Client: What surface does this minibinder cover on the DUF1330 domain-containing protein from Streptomyces?

Target: MFYALNMFDVVDLEKYLAYFRRLPEVAPRYGGRMAAFGRFRDNVAGDLAPRQVLFLVEWDSEEAFNRFRDDPELADLHPLRESGTASYVWQTFDGSDMSDPTDVSLEDVLAVLKP

Starting binder: MSLEARRLAQYVGFLALLMSIYAQQQSSEDEELAINVEVVDEDDEDVDYEDDFEIYEDEDGNKVYILRERAFGKIVVIRVKPANEDDEGYVRFR

Here is the predicted structure of the unmutated complex.
């Protein structure tokens, strides 16, 4: 499992929507799917400036994410995302799918250590 | 719930969240807003709808935000406006 964390402020919703409305068709072709979303609530601790939006995407692999990010057929999308948002954070993590913890083994947990 | 129903719910939920955040940015700090979400079958619409996002002023001078999106065989319509009396189907938010 590979996670891409997106946190950002919305500055031009129409431009961001031009990007986002293509994702339901496009992201699954590259092995991507929405894992979670949220709205900023409060900064409980730490010095990081908050962002308004949490948008977490899970990808089948790092290679899958890189194909989405770098595909020339999608090159027109990224400027829309960038111009529609501000303070954009796009960070990636090796992870494990814990959505059904009843069958999680120690091996599954340690898999996040083997990129 | 079916996979398609869950994907639709996630999609609609995220659109509603974006709409609420954006409308709140454009509103005064003291203004309470209300949001309504309607999901209708695409086959039931007699319109060559394009996905669109509109901001207009109603009869009372209030800013109203409307988002129309086609997804998963449905048309999703999300409206945000200033809260007032009990508007049917609206949920208030700060």
């Amino acid at each position: 499992m590979f996670y891409a964390l997106n946190m950002f402020d919305v500055v031009d919703l129409e431009k961001y929507l031009a990007y986002f409305r293509r994702l339901p068709e496009v992201a699954p072709r590259y092995g991507g799917r929405m894992a979670a979303f949220g709205r900023f609530r409060d900064n409980v601790a730490g010095d990081l400036a908050p962002r308004q939006v949490l948008f977490l995407v899970e990808w089948d692999s790092e290679e899958a994410f890189n194909r989405f990010r770098d595909d020339p057929e999608l090159a027109d999308l990224h400027p829309l995302r960038e111009s529609g948002t501000a303070s954009y954070v796009w960070q990636t993590f090796d992870g494990s799918d814990m959505s059904d913890p009843t069958d999680v083994s120690l091996e599954d947990v340690l898999a996040v250590l083997k990129p | 719930m079916s996979l398609e129903a869950r994907r639709l719910a996630q999609y609609v939920g995220f659109l509603a969240l974006l709409m609420s955040i954006y409308a709140q940015q454009q509103s005064s700090e003291d203004e309470e807003l209300a949001i309504n979400v309607e999901v209708v079958d695409e086959d039931d619409e007699d319109v060559d709808y394009e996905d669109d996002f509109e901001i207009y002023e109603d009869e009372d001078g209030n800013k109203v935000y409307i988002l129309r999106e086609r997804a998963f065989g449905k048309i999703v319509v999300i409206r945000v406006k200033p809260a007032n009396e009990d508007d049917e189907g609206y949920v208030r938010f700060r």

Consultant: A largely hydrophobic patch with arginines at its edges. The binder's first helix lies across target Phe20, Met34, Phe37 and Val53 and reaches Arg39, while its second and third strands meet the target helix bearing Leu17 and Arg21. All structures and binding effects here are predictions, so experiments could tell a different story.

Client: What does Y11V/F53M/F93Y do? Binder Tyr11 rests on target Phe20 and Pro24, Phe53 on target Leu13, Glu14 and Leu17, and Phe93 grazes target Arg39.

Consultant: Predicted affinity is about level, so the parent, our best design so far, stays. Val11 keeps both partners, while Met53 retains only target Glu14. Some trimming appears tolerable.

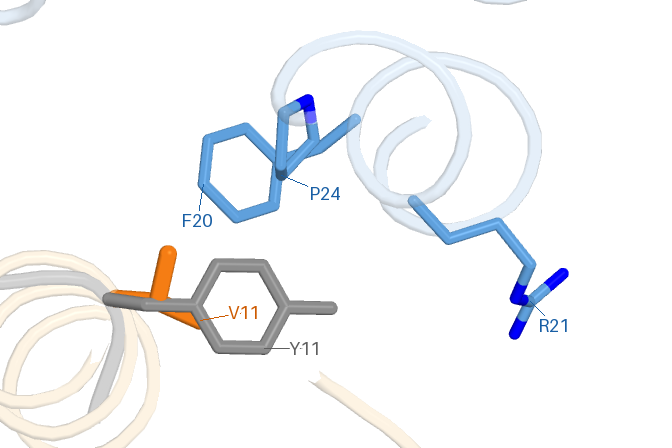
Y11V beside target Phe20, Arg21 and Pro24, with the old side chain gray, the new orange and target residues blue. Only one of the repeated predictions is pictured each time, with dashes for its possible hydrogen bonds; a bond that most other predictions lack is treated as absent in the text.

Client: And L17F/L18M/F53L? Binder Leu17 lies on target Phe37, Gly38, Arg39 and Val53, Leu18 on target Leu13 and Tyr16, and Phe53 on the target helix.

Consultant: This candidate is expected to be a weaker binder. Phe17 and Met18 preserve the old contacts, but Leu53 loses target Leu17 and binder Phe14 loses target Val53. The reshaped side chains may disturb their neighbours' fit.

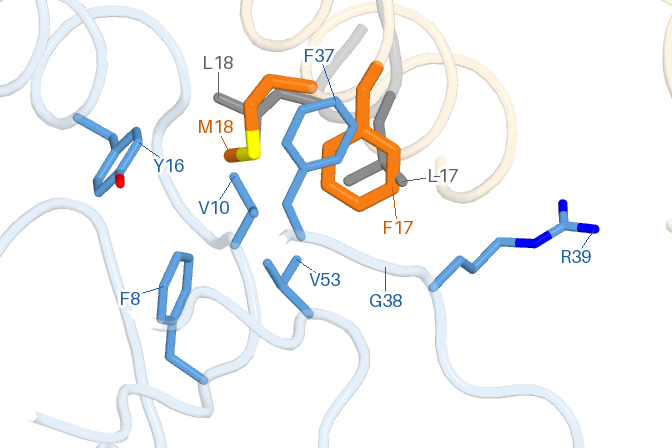
L17F/L18M near target Tyr16, Phe37, Arg39 and Val53.

Client: What about Y11R/F14P/Y22N? Tyr11 touches target Phe20 and Pro24, Phe14 sits among target Phe20, Met34, Phe37, Val53 and Phe55, and Tyr22 meets target Val10 and Leu13.

Consultant: Predicted affinity hardly moves. Each position loses contacts, and proline usually strains a helix. Binder Leu18 may compensate by reaching target Phe20 and Phe37, but the contacts explain this poorly.

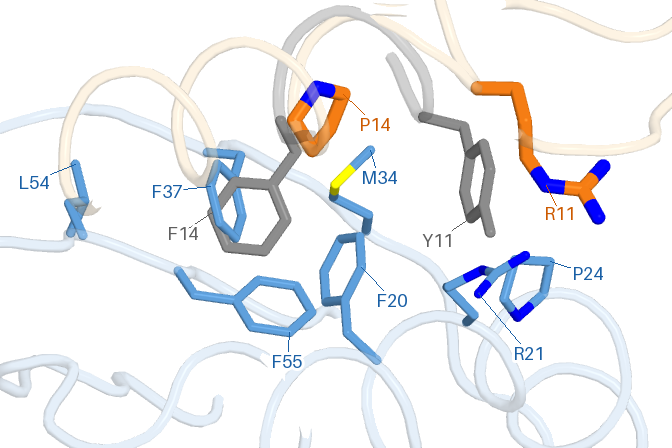
F14P/Y11R with target Phe20, Pro24, Met34 and Phe37.

Client: How does L15T/A23L/L67E fare? Binder Leu15 contacts target Phe20, Ala23 has no stable partner, and Leu67, on the third strand, contacts target Leu17.

Consultant: Predicted affinity rises, and this becomes the parent. Glu67 still touches target Leu17 and adds a salt bridge to Arg21. Thr15 only skims the target, and binder Leu23 makes no lasting contact. The charge pair is a plausible cause, though it is not isolated.

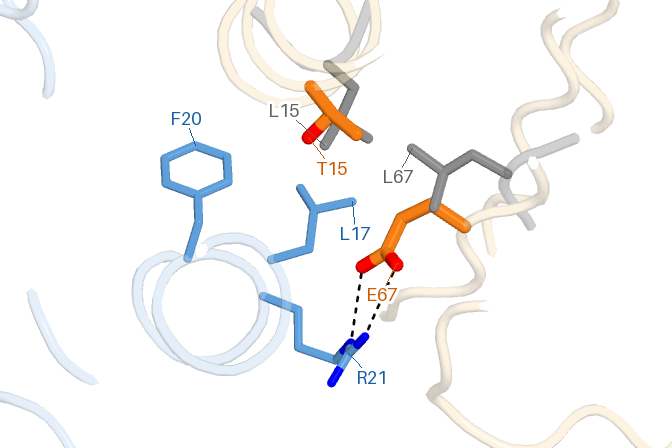
L67E/L15T beside target Leu17, Phe20 and Arg21.

Client: And L18M/F53N/A71I? Binder Leu18 now touches target Phe8, Tyr16 and Val53, Phe53 covers target Leu13, Glu14 and Leu17, and Ala71 meets target Pro24.

Consultant: Predicted affinity falls. Met18 and Ile71 keep their partners, but Asn53 disengages. A small polar side chain probably cannot replace the ring's cover over the target's leucines.

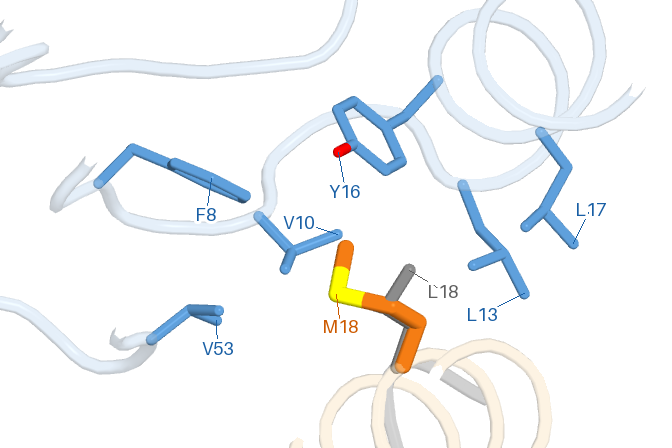
L18M among target Phe8, Val10, Tyr16 and Val53.

Client: What happens with T15F/Y22F/A71P? Thr15 skims target Leu17 and Phe20, Tyr22 lies on target Val10, Val11 and Leu13, and Ala71 on target Pro24.

Consultant: A much weaker binder is expected. The model cannot place it reliably, so its contacts are unknown. Crowding by Phe15, the lost hydroxyl or proline in a strand could each contribute.

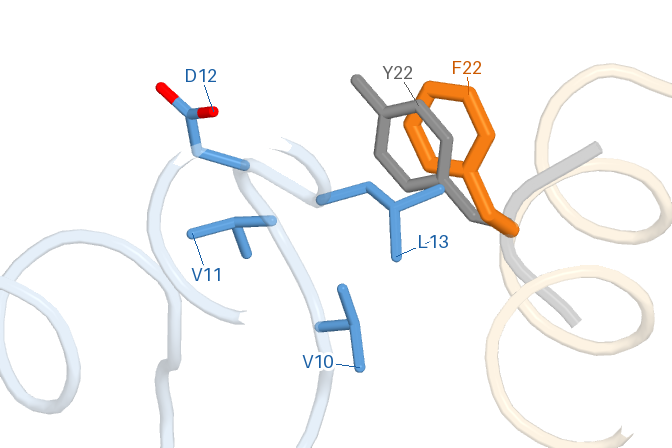
Y22F with target Val10, Val11, Asp12 and Leu13.

Client: And T15F/E67Q/R94W? Thr15 lightly touches the target helix, Glu67 pairs with target Arg21, and binder Arg94 sits near the like-charged target Arg39.

Consultant: Predicted affinity falls sharply. Phe15 contacts target Leu17, Trp94 grazes target Arg39, and Gln67 loses the salt bridge, although binder Glu69 forms one instead. Both candidates with T15F fare badly, which suggests a ring fits poorly there.

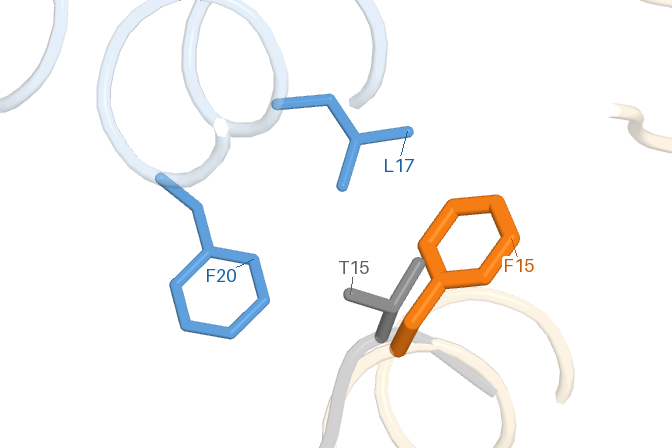
T15F beside target Leu17 and Phe20.

Client: What of R7Q/D51E/D52G? Binder Arg7 lies against target Arg33, while Asp51 and Asp52 just brush target Arg21.

Consultant: This is expected to be a stronger binder, and it becomes the parent. Gln7 scarcely touches target Arg33, and the longer Glu51 settles against target Arg21. Less repulsion between arginines and better reach by an acidic side chain may both help.

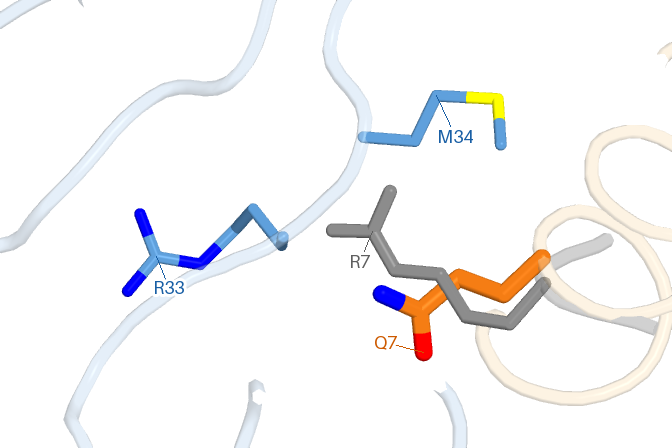
R7Q near target Arg33 and Met34.

Client: How about L17R/Q25F/F72W? Binder Leu17 covers target Phe37, Gly38 and Arg39, Gln25 hydrogen-bonds to target Gln52 and the Val10 backbone, and Phe72 touches target Pro24.

Consultant: There is a large fall in predicted affinity. Arg17 keeps only target Phe37, Phe25 lies on target Arg39 and Gln52 without those hydrogen bonds, and Trp72 keeps its partner. Lost polar pairing and added positive charge near target Arg39 are likely costs.

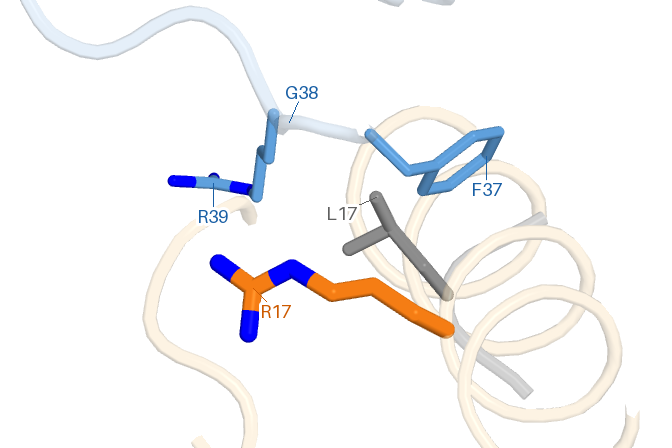
L17R with target Phe37, Gly38 and Arg39.

Client: And Y11R/M19Y/I21T? Tyr11 now spans target Phe20, Leu23, Pro24 and Met34, Met19 touches target Leu13, and Ile21 meets target Arg39 and Gln52.

Consultant: Predicted affinity falls steeply. Arg11 retains only target Pro24, Thr21 only target Gln52, and Tyr19 hardly reaches its partner. Since Y11R was tolerated in an earlier combination, the other mutations or the accumulated loss of packing may be responsible.

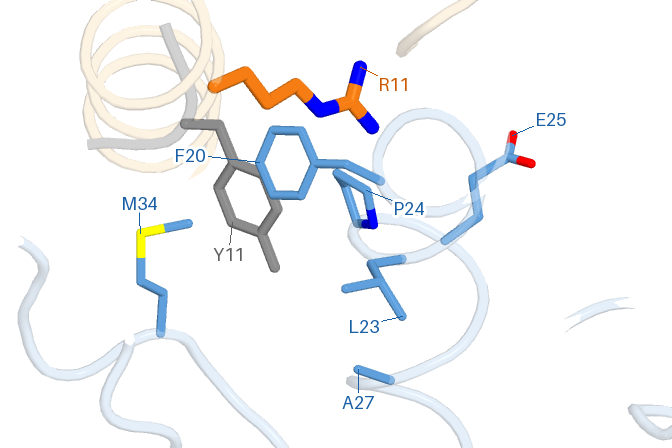
Y11R near target Phe20, Leu23, Pro24 and Met34.

Client: What does G13D/F14L/Q24W do? Binder Gly13 grazes target Phe37, Phe14 occupies the hydrophobic centre, and Gln24 has no regular partner.

Consultant: It is expected to bind more weakly. Leu14 misses target Val53 and Phe55, Asp13 finds no partner, and Trp24 leans on target Arg39. Thinner central packing may matter, but proline was tolerated at binder position 14, so a new charge beside the hydrophobic patch is also suspect.

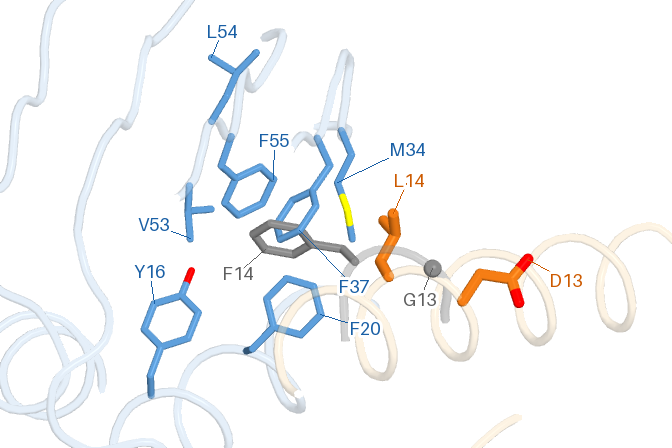
F14L/G13D with target Phe20, Phe37, Val53 and Phe55.

Client: And Y11L/S20T/R70G? Tyr11 has its broad contact around target Phe20 and Pro24, while binder Ser20 brushes target Arg39, and Arg70 target Pro24.

Consultant: Predicted affinity falls. Leu11 trades its partners for target Arg21, Thr20 and Gly70 remain marginal, and binder Phe14 loses target Met34. Valine was tolerated at position 11, so a shifted helix or a strand loosened by glycine seems likelier than simple loss of the ring.

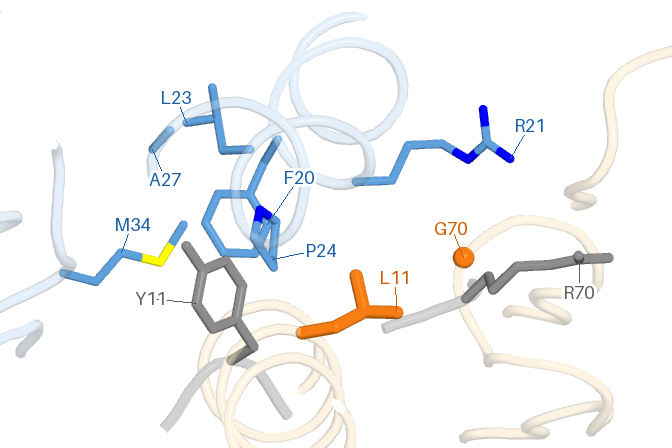
Y11L/R70G near target Phe20, Arg21, Pro24 and Met34.

Client: What about Q10F/F14Y/A71K? Binder Gln10 skims target Met34, Ala35 and Phe37, Phe14 sits in the central patch, and Ala71 touches target Pro24.

Consultant: The prediction is a weaker binder. Yet Phe10 spreads along the target strand, Tyr14 hydrogen-bonds to target Tyr16, and Lys71 to the target Arg21 backbone. Binder Tyr11 loses target Leu23 and Met34, so the additions may come at the expense of existing packing.

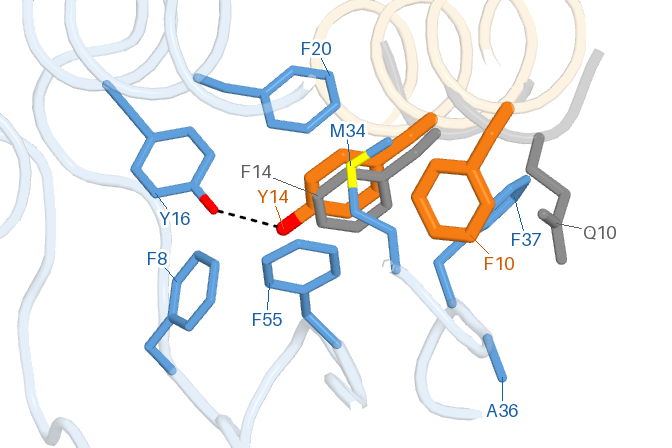
F14Y/Q10F among target Tyr16, Met34, Phe37 and Phe55.

Client: And S28G/E69M/D86N? Binder Glu69 lies against target Arg21, while Ser28 and Asp86 are in binder loops without stable target contacts.

Consultant: Predicted affinity rises, making this the parent. Met69 only brushes target Arg21 and Pro24, the loop positions stay unengaged, and binder Gln24 gains a hydrogen bond to target Arg39. That bond may help, but the mutated residues' own contacts offer no explanation.

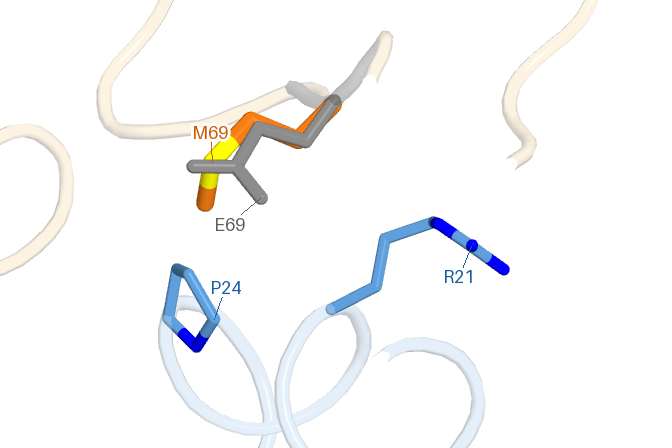
E69M beside target Arg21 and Pro24.

Client: How does I21Y/A71R/F72T fare? Binder Ile21 meets target Arg39 and Gln52, while Ala71 rests on target Pro24 and Phe72 grazes it.

Consultant: It is expected to be a far weaker binder. Tyr21 hydrogen-bonds to target Gln52 but leaves Arg39, Arg71 moves to target Glu25, and Thr72 disengages. Binder Tyr11 and Tyr22 also lose contacts, suggesting that the larger side chains unsettle the fit.

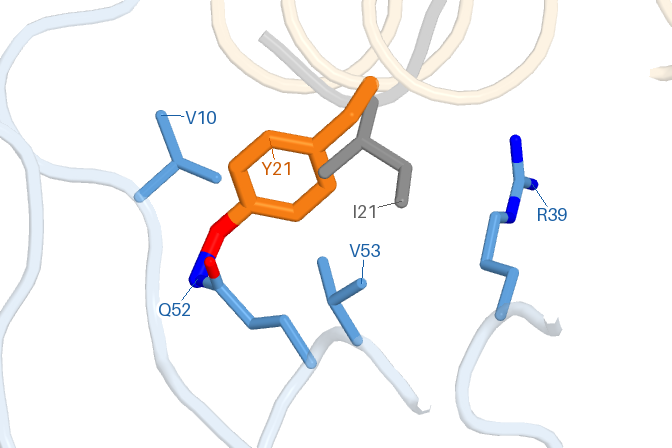
I21Y with target Val10, Arg39, Gln52 and Val53.

Client: And T15I/Q24R/D60N? Thr15 skims target Leu17 and Phe20, Gln24 hydrogen-bonds to target Arg39, and binder Asp60 has no lasting contact.

Consultant: Predicted affinity is essentially unchanged, so the parent stays. Ile15 sits more firmly on both partners, Arg24 puts like charge beside target Arg39, and Asn60 remains unengaged. Better packing and the lost hydrogen bond may cancel.

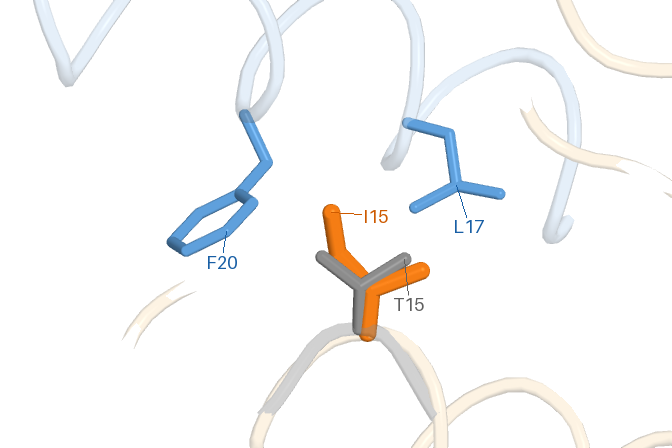
T15I beside target Leu17 and Phe20.

Client: Which design is best overall?

Consultant: The one carrying L15T/A23L/L67E, R7Q/D51E/D52G and S28G/E69M/D86N. Its predicted affinity is far above the starting binder's, and its interface is modelled with confidence.

Final binder: MSLEARQLAQYVGFTALLMSIYLQQQSGEDEELAINVEVVDEDDEDVDYEEGFEIYEDEDGNKVYIERMRAFGKIVVIRVKPANENDEGYVRFR

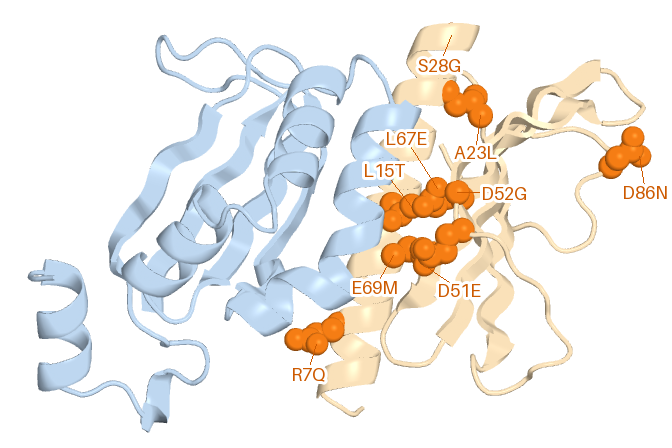
The final complex, with the target pale blue, the binder pale orange and side chains that differ from the start as orange spheres.

Client: So what does this target want from a binder?

Consultant: The predictions favor a hydrophobic helix face, with binder Tyr11, Phe14 and Tyr22 as aromatics and Leu17, Leu18 and Ile21 as medium-sized aliphatics, although the rings prove replaceable in some combinations. Binder Gln24 and Gln25 supply hydrogen bonds to target Arg39 and Gln52. From the sheet, they favor a sizeable nonpolar residue at binder position 53 and Glu67 pairing with target Arg21, supported by Glu51 in the nearby loop.

They disfavor a ring at binder position 15, a small polar residue at 53, and threonine or tyrosine at 21, and they suggest keeping positive charge away from target Arg33 and Arg39. Because the mutations come in groups, each preference remains an inference.